# Editing a nanobody against a helical face of RsbW

The nanobody covered a helical surface of the serine-protein kinase RsbW from Tissierellia, where a hydrophobic patch of methionine, leucine and isoleucine lay beside a run of acidic side chains. All structures and effects on binding here were computed, and none was measured.

Target sequence: MNDKIELKLPSKPEYISLIRLTASSIANNIDLNVDEIEDIKVCISEACINVLNFADTEEINVLFNLKEDGIYIEIKDVLEDIPEDVEHSKQGIMGLLIINSLMDSVEFKDSHIIMIKYI

Starting nanobody: QVQLVESGGGLVRTGGSLRLSCAASGSSDIILLVKWYRQAPGLQREWIATIDYLGLPHYASSVEGRFTGSRENEETVYLYLNNLEPEDTAVYYCEVITASSLKVYWGQGTQVTVSS

Co-folded model of the target and the binder:
């Protein structure tokens, strides 16, 4: 399996729920339990909030890649190194901690966060 | 050692309300994320709500509109259970991630019993 689903949405808070719903629908098609699916949705929320708060962009870009070993979620323009002296800094740092705690693997490449949940 | 304590359960009639709380015991620690689950005897555990660091809640469809999650402070989260029905009878558990440990912790649960 190597199915890819891409969303491009306006960078506005009301669209985070659509991304979460899409993630839930996609994840129900693979062998993940309810707790794992909720973890994915939380991490998507935290990553998207990062984009809303720190990225200079008009869009939220999300790629879901369904692979044999799990779900790979890429979100463009997530800031890894959040300056301590900017608005929402504490919130952003806590969000990244949540993502690292809940996902099986987290890495940053080319201003994309890549979050993986293995099956 | 961090110990999670769920409280606020009890016996209530159909249509009644309860407030559950989830707090870390043993040290002052910031709760980053709370997930609420419930389990009735003989059934699988059901996810019901998630409340993040900001107090932003998400709910399972089975409880949406009736249950409300909120954050009291950095160490305590509440779940308000409204318009309770007998089908809501279960042990309610919280699962948390704390800032200092970044580990997932489970409490021992609080019993909610809804009589008809």
């Amino acid at each position: 399996m190597n199915d890819k689903i891409e969303l491009k949405l306006p960078s506005k808070p009301e669209y985070i729920s659509l991304i979460r719903l899409t993630a839930s629908s996609i994840a129900n098609n693979i062998d993940l339990n309810v707790d794992e699916i909720e973890d994915i949705k939380v991490c998507i929320s935290e990553a998207c909030i990062n984009v809303l708060n720190f990225a200079d962009t008009e869009e939220i870009n999300v790629l879901f890649n369904l692979k044999e070993d799990g779900i790979y979620i890429e979100i463009k323009d997530v800031l890894e190194d959040i300056p301590e002296d900017v608005e929402h800094s504490k919130q952003g740092i806590m969000g990244l901690l949540i993502i690292n705690s809940l996902m099986d693997s987290v890495e940053f490449k080319d201003s994309h966060i890549i979050m993986i949940k293995y099956i | 050692q961090v110990q999670l304590v769920e409280s606020g359960g009890g016996l209530v009639r159909t249509g009644g309300s309860l407030r559950l709380s989830c707090a870390a015991s043993g040290s002052s620690d910031i709760i980053l994320l709370v997930k609420w689950y419930r389990q009735a005897p003989g059934l699988q555990r059901e996810w019901i709500a998630t409340i993040d660091y900001l107090g932003l809640p998400h709910y399972a469809s089975s409880v949406e509109g009736r249950f409300t999650g909120s954050r009291e402070n950095e160490e305590t989260v509440y779940l308000y259970l409204n318009n309770l029905e007998p089908e809501d009878t279960a042990v309610y558990y919280c699962e948390v991630i704390t800032a200092s440990s970044l580990k997932v912790y489970w409490g021992q649960g609080t019993q909610v019993t809804v009589s008809s």

Numbering is sequential along each chain, without an antibody scheme. Each candidate was built from and compared with the working design, the best one up to that point.

## The loops over the hydrophobic patch

Candidate 1 changed the binder's Tyr53 to Phe in CDR2. The tyrosine had rested against target Lys90 and Met94 and hydrogen-bonded to the lysine. The predicted effect was negative, and the nanobody could not be placed reliably. Since Phe keeps the ring, the hydroxyl seemed to matter, though not necessarily through that particular bond.

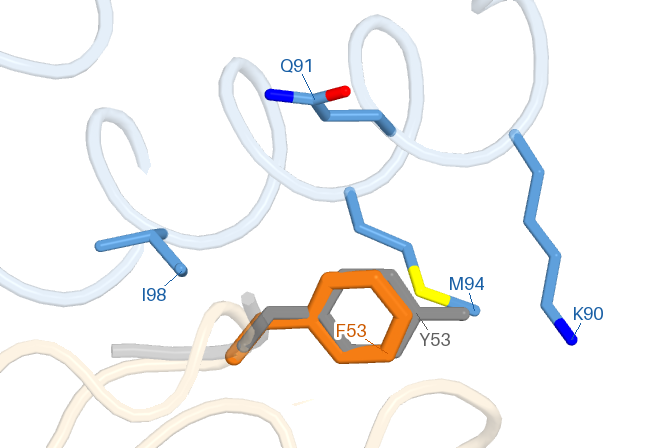
Tyr53 to Phe near target Lys90 and Met94, with the old side chain gray, the new one orange and target residues blue. Throughout, dashed lines are the polar contacts of just the one model drawn; the description keeps to bonds found in a majority of the models.

Candidate 2 combined Ile30 to Trp, at a CDR1 position that only grazed target Met94, with Tyr53 to Val, beside target Lys90 and Met94. The pair had a negative predicted effect and left the binding geometry uncertain. Valine may have lacked tyrosine's reach, but the bulky tryptophan could also have contributed.

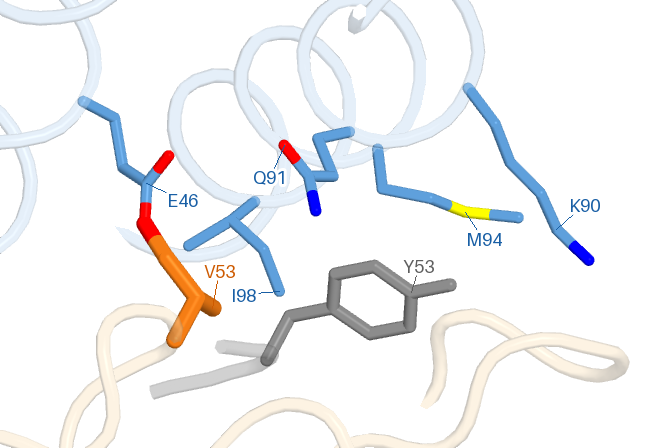
Tyr53 to Val beside target Lys90, Gln91 and Met94.

In candidate 3, CDR1 received Leu32 to Gly and Leu33 to Met. The first leucine had contacted target Met94 and Ile98, the second target Val42 and Leu102. The predicted effect was strongly negative, with no dependable complex. Glycine probably removed hydrophobic packing and loosened the loop, although its share was not isolated.

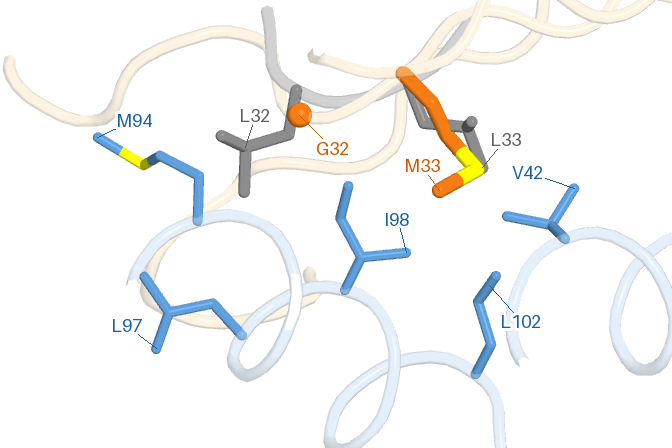
Leu32 to Gly and Leu33 to Met, overlaid on the earlier pose, with target Val42, Met94, Ile98 and Leu102.

Candidate 4 made Leu33 to Arg, facing target Val42 and Leu102, and changed the binder's own Leu102 to Ala. That CDR3 leucine had lain against target Leu97, with a backbone hydrogen bond to target Ser101. The prediction was negative and the placement unresolved. Charge in a greasy site and a shortened side chain were both plausible costs.

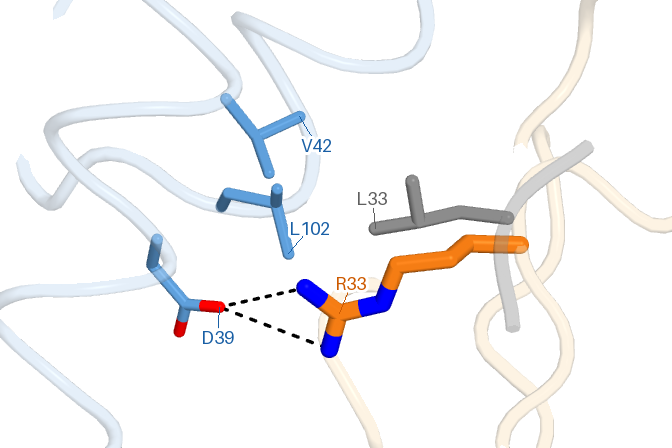
Leu33 to Arg among target Asp39, Val42 and Leu102.

## Along the acidic stretch

Candidate 5 carried Lys35 to Asn in CDR1 and Ile97 to Leu in CDR3. The lysine had formed a salt bridge with target Asp39, while the isoleucine touched target Ser101 and Leu102. A large negative effect was predicted, without a trustworthy pose. Neutral asparagine cannot replace a charge pair, which may explain it, but leucine's different branching could also have mattered.

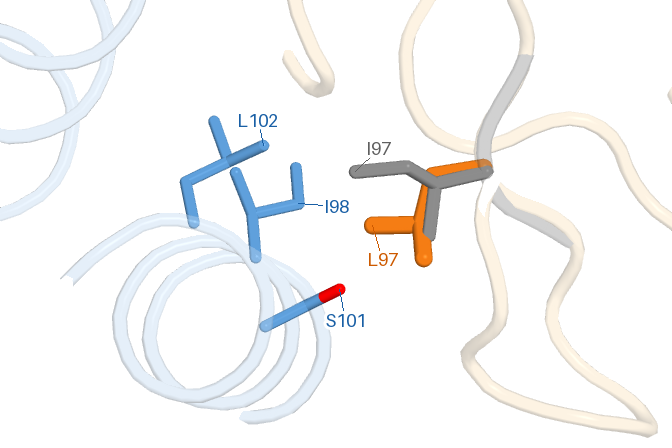
Ile97 to Leu, superimposed on the earlier pose, near target Ile98, Ser101 and Leu102.

Two CDR2 edits formed candidate 6: Thr50 to Tyr and Tyr53 to Glu. The original residues had hydrogen-bonded to target Glu38 and Lys90, respectively. Their joint predicted effect was negative, and no clear arrangement emerged. Tyrosine may have crowded its site, or glutamate may have suited the neighborhood of target Met94 and Glu46 poorly.

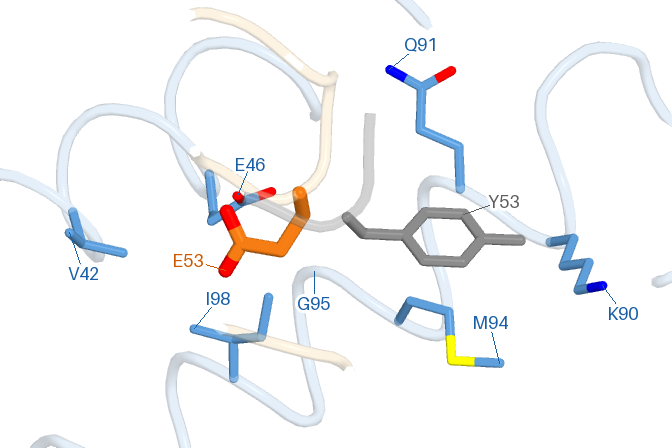
Tyr53 to Glu, laid over the earlier pose, with target Glu46, Lys90 and Met94.

Candidate 7 switched Glu95 to Lys, at a CDR3 position lacking any stable target contact. The predicted effect came out negative, with the docking in doubt. Contacts did not explain this, but adding positive charge was evidently no automatic gain against an acidic surface.

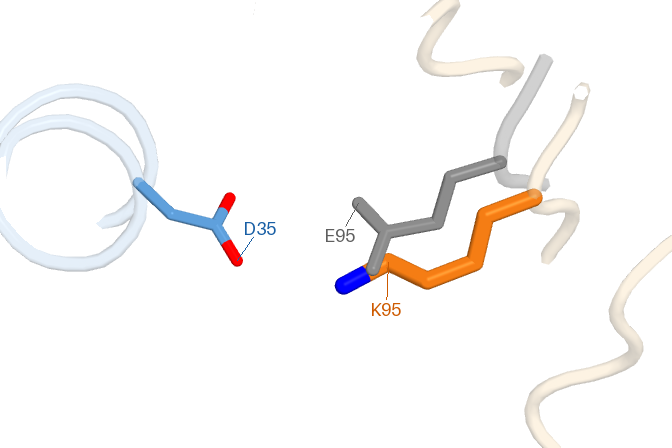
Glu95 to Lys with target Asp35.

Candidate 8 joined Asp52 to Thr in CDR2 with Val104 to Ser in CDR3. The aspartate had sat close to the like charge of target Glu46, and the valine had no regular partner. The predicted effect was strongly positive, and both edits entered the working design. Binder Thr52 just brushed target Val42, Glu46 and Ile98, while Ser104 stayed unengaged. Binder Leu33 gained target Ile98, and binder Ile97 lost target Leu102. Relief of charge repulsion was the likeliest reason, though neither edit was tried alone.

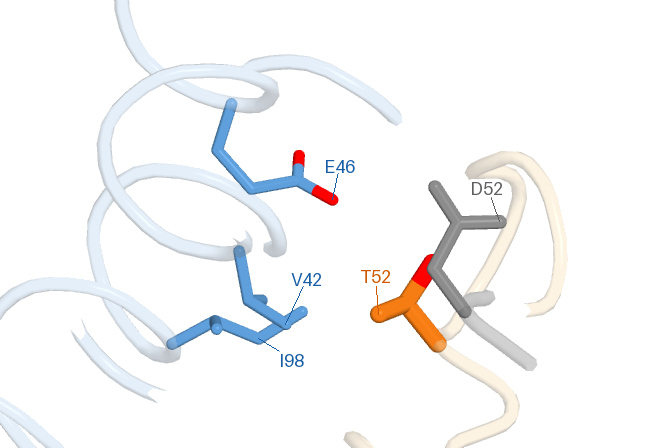
Asp52 to Thr beside target Val42, Glu46 and Ile98.

## CDR2 and its neighbors

Candidate 9 introduced Gly55 to Asn and His58 to Gln in CDR2. The glycine had no lasting contact, whereas the histidine lay against target Arg20 and Val42 and hydrogen-bonded to the arginine. Here the predicted effect was negative. Glutamine kept the hydrogen bond but lost the packing, suggesting that a ring was useful there. A new salt bridge from binder Lys35 to target Asp35 did not compensate.

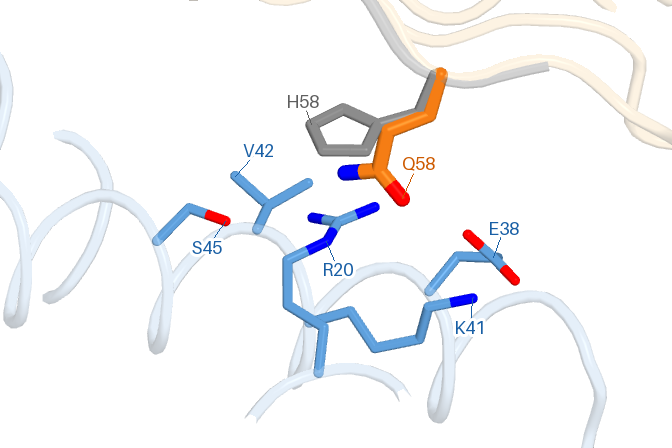
His58 to Gln near target Arg20, Val42 and Ser45.

Candidate 10 paired Tyr53 to Arg with Ala99 to Pro in CDR3. The tyrosine now covered target Lys90, Gln91 and Met94, and the alanine skimmed target Met94 and Leu97. The prediction was sharply negative and gave no settled interface. Exchanging the ring for a flexible cation, or constraining CDR3 with proline, could have been responsible.

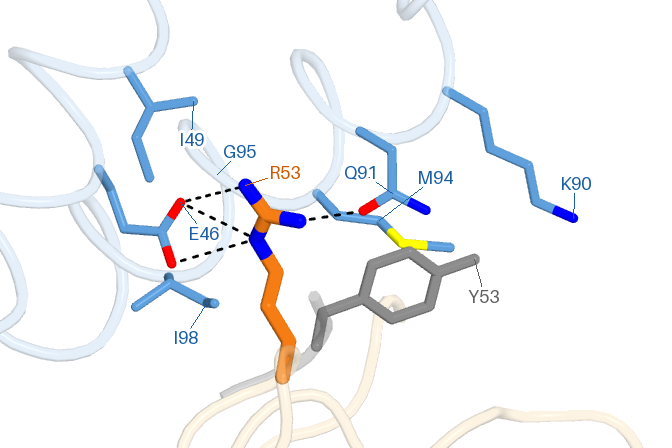
Tyr53 to Arg among target Lys90, Gln91 and Met94.

For candidate 11, the edits were Leu54 to Pro and Ile97 to Val, at positions touching target Gln91 and Ser101, respectively. These had a strongly negative predicted effect. Proline retained its contact, but valine hardly reached the serine. Binder Thr52 settled against target Ile98, and binder Tyr53 traded packing on target Gln91 for a hydrogen bond to target Lys90. Proline may have reshaped CDR2 while valine thinned the CDR3 contact.

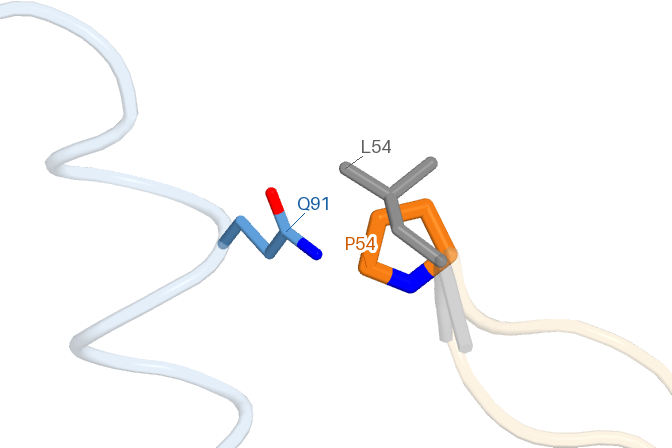
Leu54 to Pro beside target Gln91.

Candidate 12 took Leu32 to Arg and Gly55 to Ser. The leucine had nestled among target Met94, Leu97 and Ile98, while the glycine had no consistent partner. The predicted effect was negative by a wide margin, and the complex was poorly defined. Arginine probably fitted badly because this patch offered nothing to offset its charge.

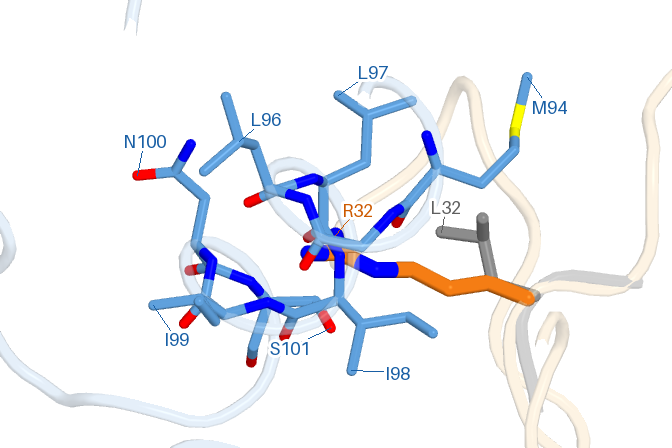
Leu32 to Arg, overlaid on the earlier pose, against target Met94, Leu97 and Ile98.

Candidate 13 changed only His58 to Tyr, where histidine had contacted target Val42 and both touched and hydrogen-bonded to target Arg20. A positive effect was predicted, so the edit was carried forward. Tyrosine preserved both packing contacts and hydrogen-bonded to target Ser45 instead, although binder Leu33 lost target Ile98. Together with the glutamine variant, this suggested that the site preferred an aromatic ring with a polar tip.

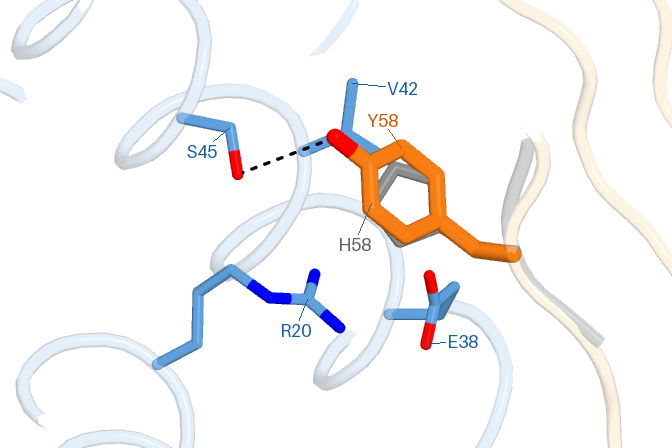
His58 to Tyr with target Arg20, Val42 and Ser45.

Candidate 14 contained Asp29 to Leu, at a CDR1 position without persistent contacts, and Leu54 to Glu, where leucine met target Ile49 and Gln91. The predicted effect was about neutral, and neither edit was kept. Binder Leu29 found no partner, while Glu54 lost the packing and approached the like charge of target Glu46. The contacts did not explain why this was tolerated.

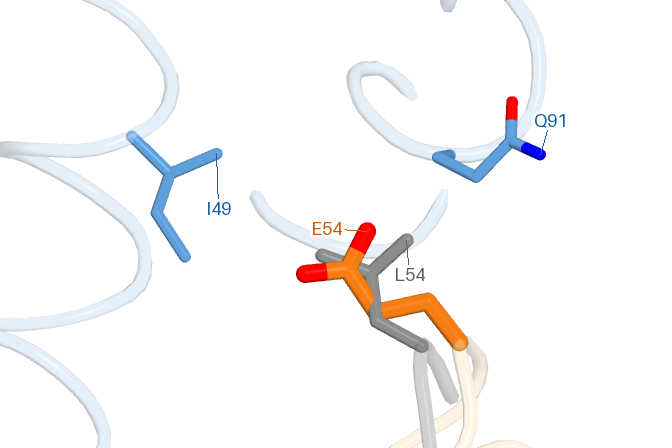
Leu54 to Glu near target Ile49 and Gln91.

## In and around CDR1

Candidate 15 combined Leu32 to Glu with Thr50 to Met. The leucine had covered target Met94, Leu97 and Ile98, and the threonine lightly touched target Glu38 and Val42. The predicted effect was heavily negative, leaving no credible placement. Burying a carboxylate in the hydrophobic patch was a likely cost, possibly compounded by methionine's bulk.

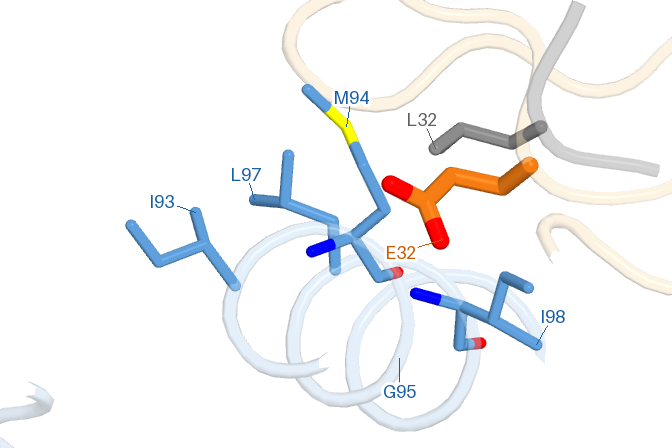
Leu32 to Glu, superimposed on the earlier pose, with target Met94, Leu97 and Ile98.

Candidate 16 made Val34 to Ala in CDR1 and Thr98 to Ile in CDR3, replacing residues that did not steadily engage the target. The predicted effect was positive, and both joined the working design. Neither replacement formed a stable contact, but binder Leu33 regained target Ile98 and binder Ala99 closed onto target Met94. The benefit was probably indirect, through the way the loops sat.

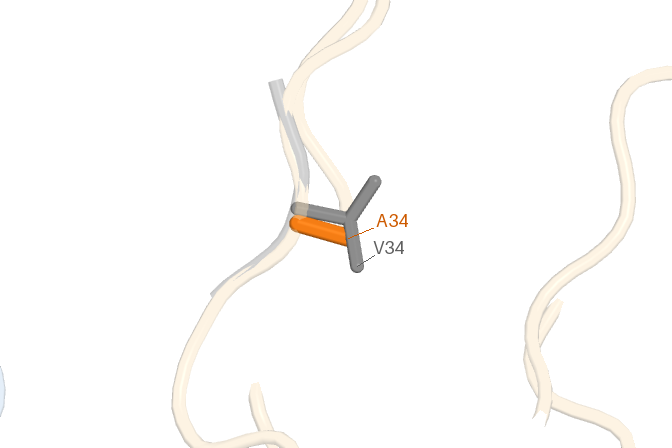
Val34 to Ala, with no target residue close enough to draw.

Candidate 17 brought together Leu32 to Ala, over target Met94, Leu97 and Ile98, and Leu56 to Ile, where CDR2 grazed target Ile49. The computed effect was large and negative. Alanine lost target Leu97 while keeping the other partners, the isoleucine remained marginal, and binder Tyr53 gained packing against target Lys90. As with the earlier Leu32 variants, the patch appeared to need a full-sized hydrophobic side chain.

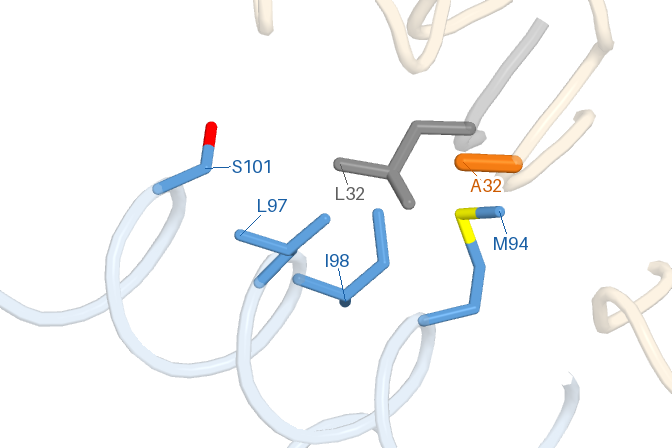
Leu32 to Ala facing target Met94, Leu97 and Ile98.

Candidate 18 paired Ile30 to Met with Tyr53 to Arg. The isoleucine had brushed target Lys90 and Met94, and the tyrosine rested on target Gln91 and Met94. A strongly negative effect was predicted, with no reliable pose. Both candidates containing Arg53 fared poorly, which cast suspicion on the arginine without isolating it.

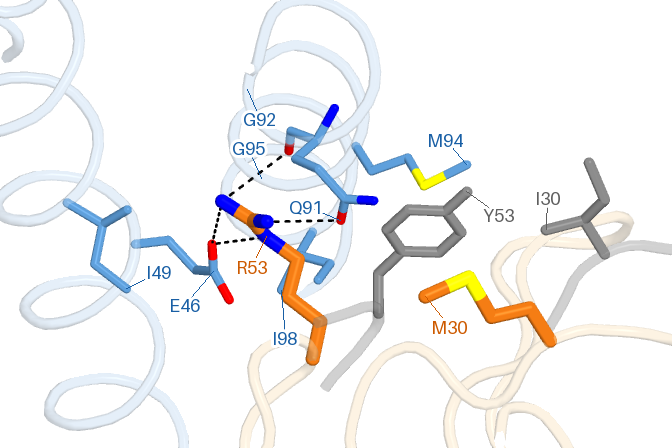
Tyr53 to Arg and Ile30 to Met near target Glu46, Gln91 and Met94.

## The whole interface

Candidate 16 was the best overall, with predicted binding far better than the start. It carried Val34 to Ala, Asp52 to Thr, His58 to Tyr, Thr98 to Ile and Val104 to Ser.

Final nanobody: QVQLVESGGGLVRTGGSLRLSCAASGSSDIILLAKWYRQAPGLQREWIATITYLGLPYYASSVEGRFTGSRENEETVYLYLNNLEPEDTAVYYCEVIIASSLKSYWGQGTQVTVSS

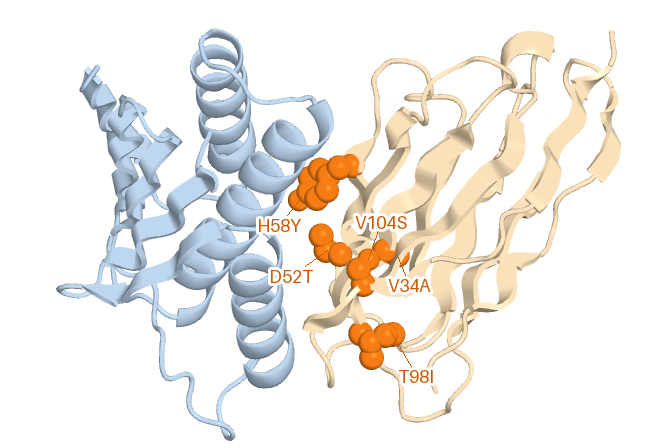
The final complex, with the target pale blue, the binder pale orange and the changed side chains as orange spheres.

The predictions favored hydrophobic cover for the target's Met94, Leu97, Ile98 and Leu102, supplied by binder Leu32 and Leu33 with help from CDR3 Ala99 and Leu102. Binder Ile97 rested alongside, on target Ser101. They also favored tyrosines at binder positions 53 and 58, the former against target Gln91 and Met94, the latter spanning target Arg20, Val42 and Ser45.

Around this packing, the favored design kept salt bridges from binder Lys35 to target Asp39 and from binder Glu74 to target Lys90, and placed a small, neutral residue at binder position 52 near target Glu46. Mostly on the evidence of paired edits, the predictions argued against shrinking or charging binder Leu32, charging Leu33, replacing Tyr53, and putting proline at binder positions 54 or 99.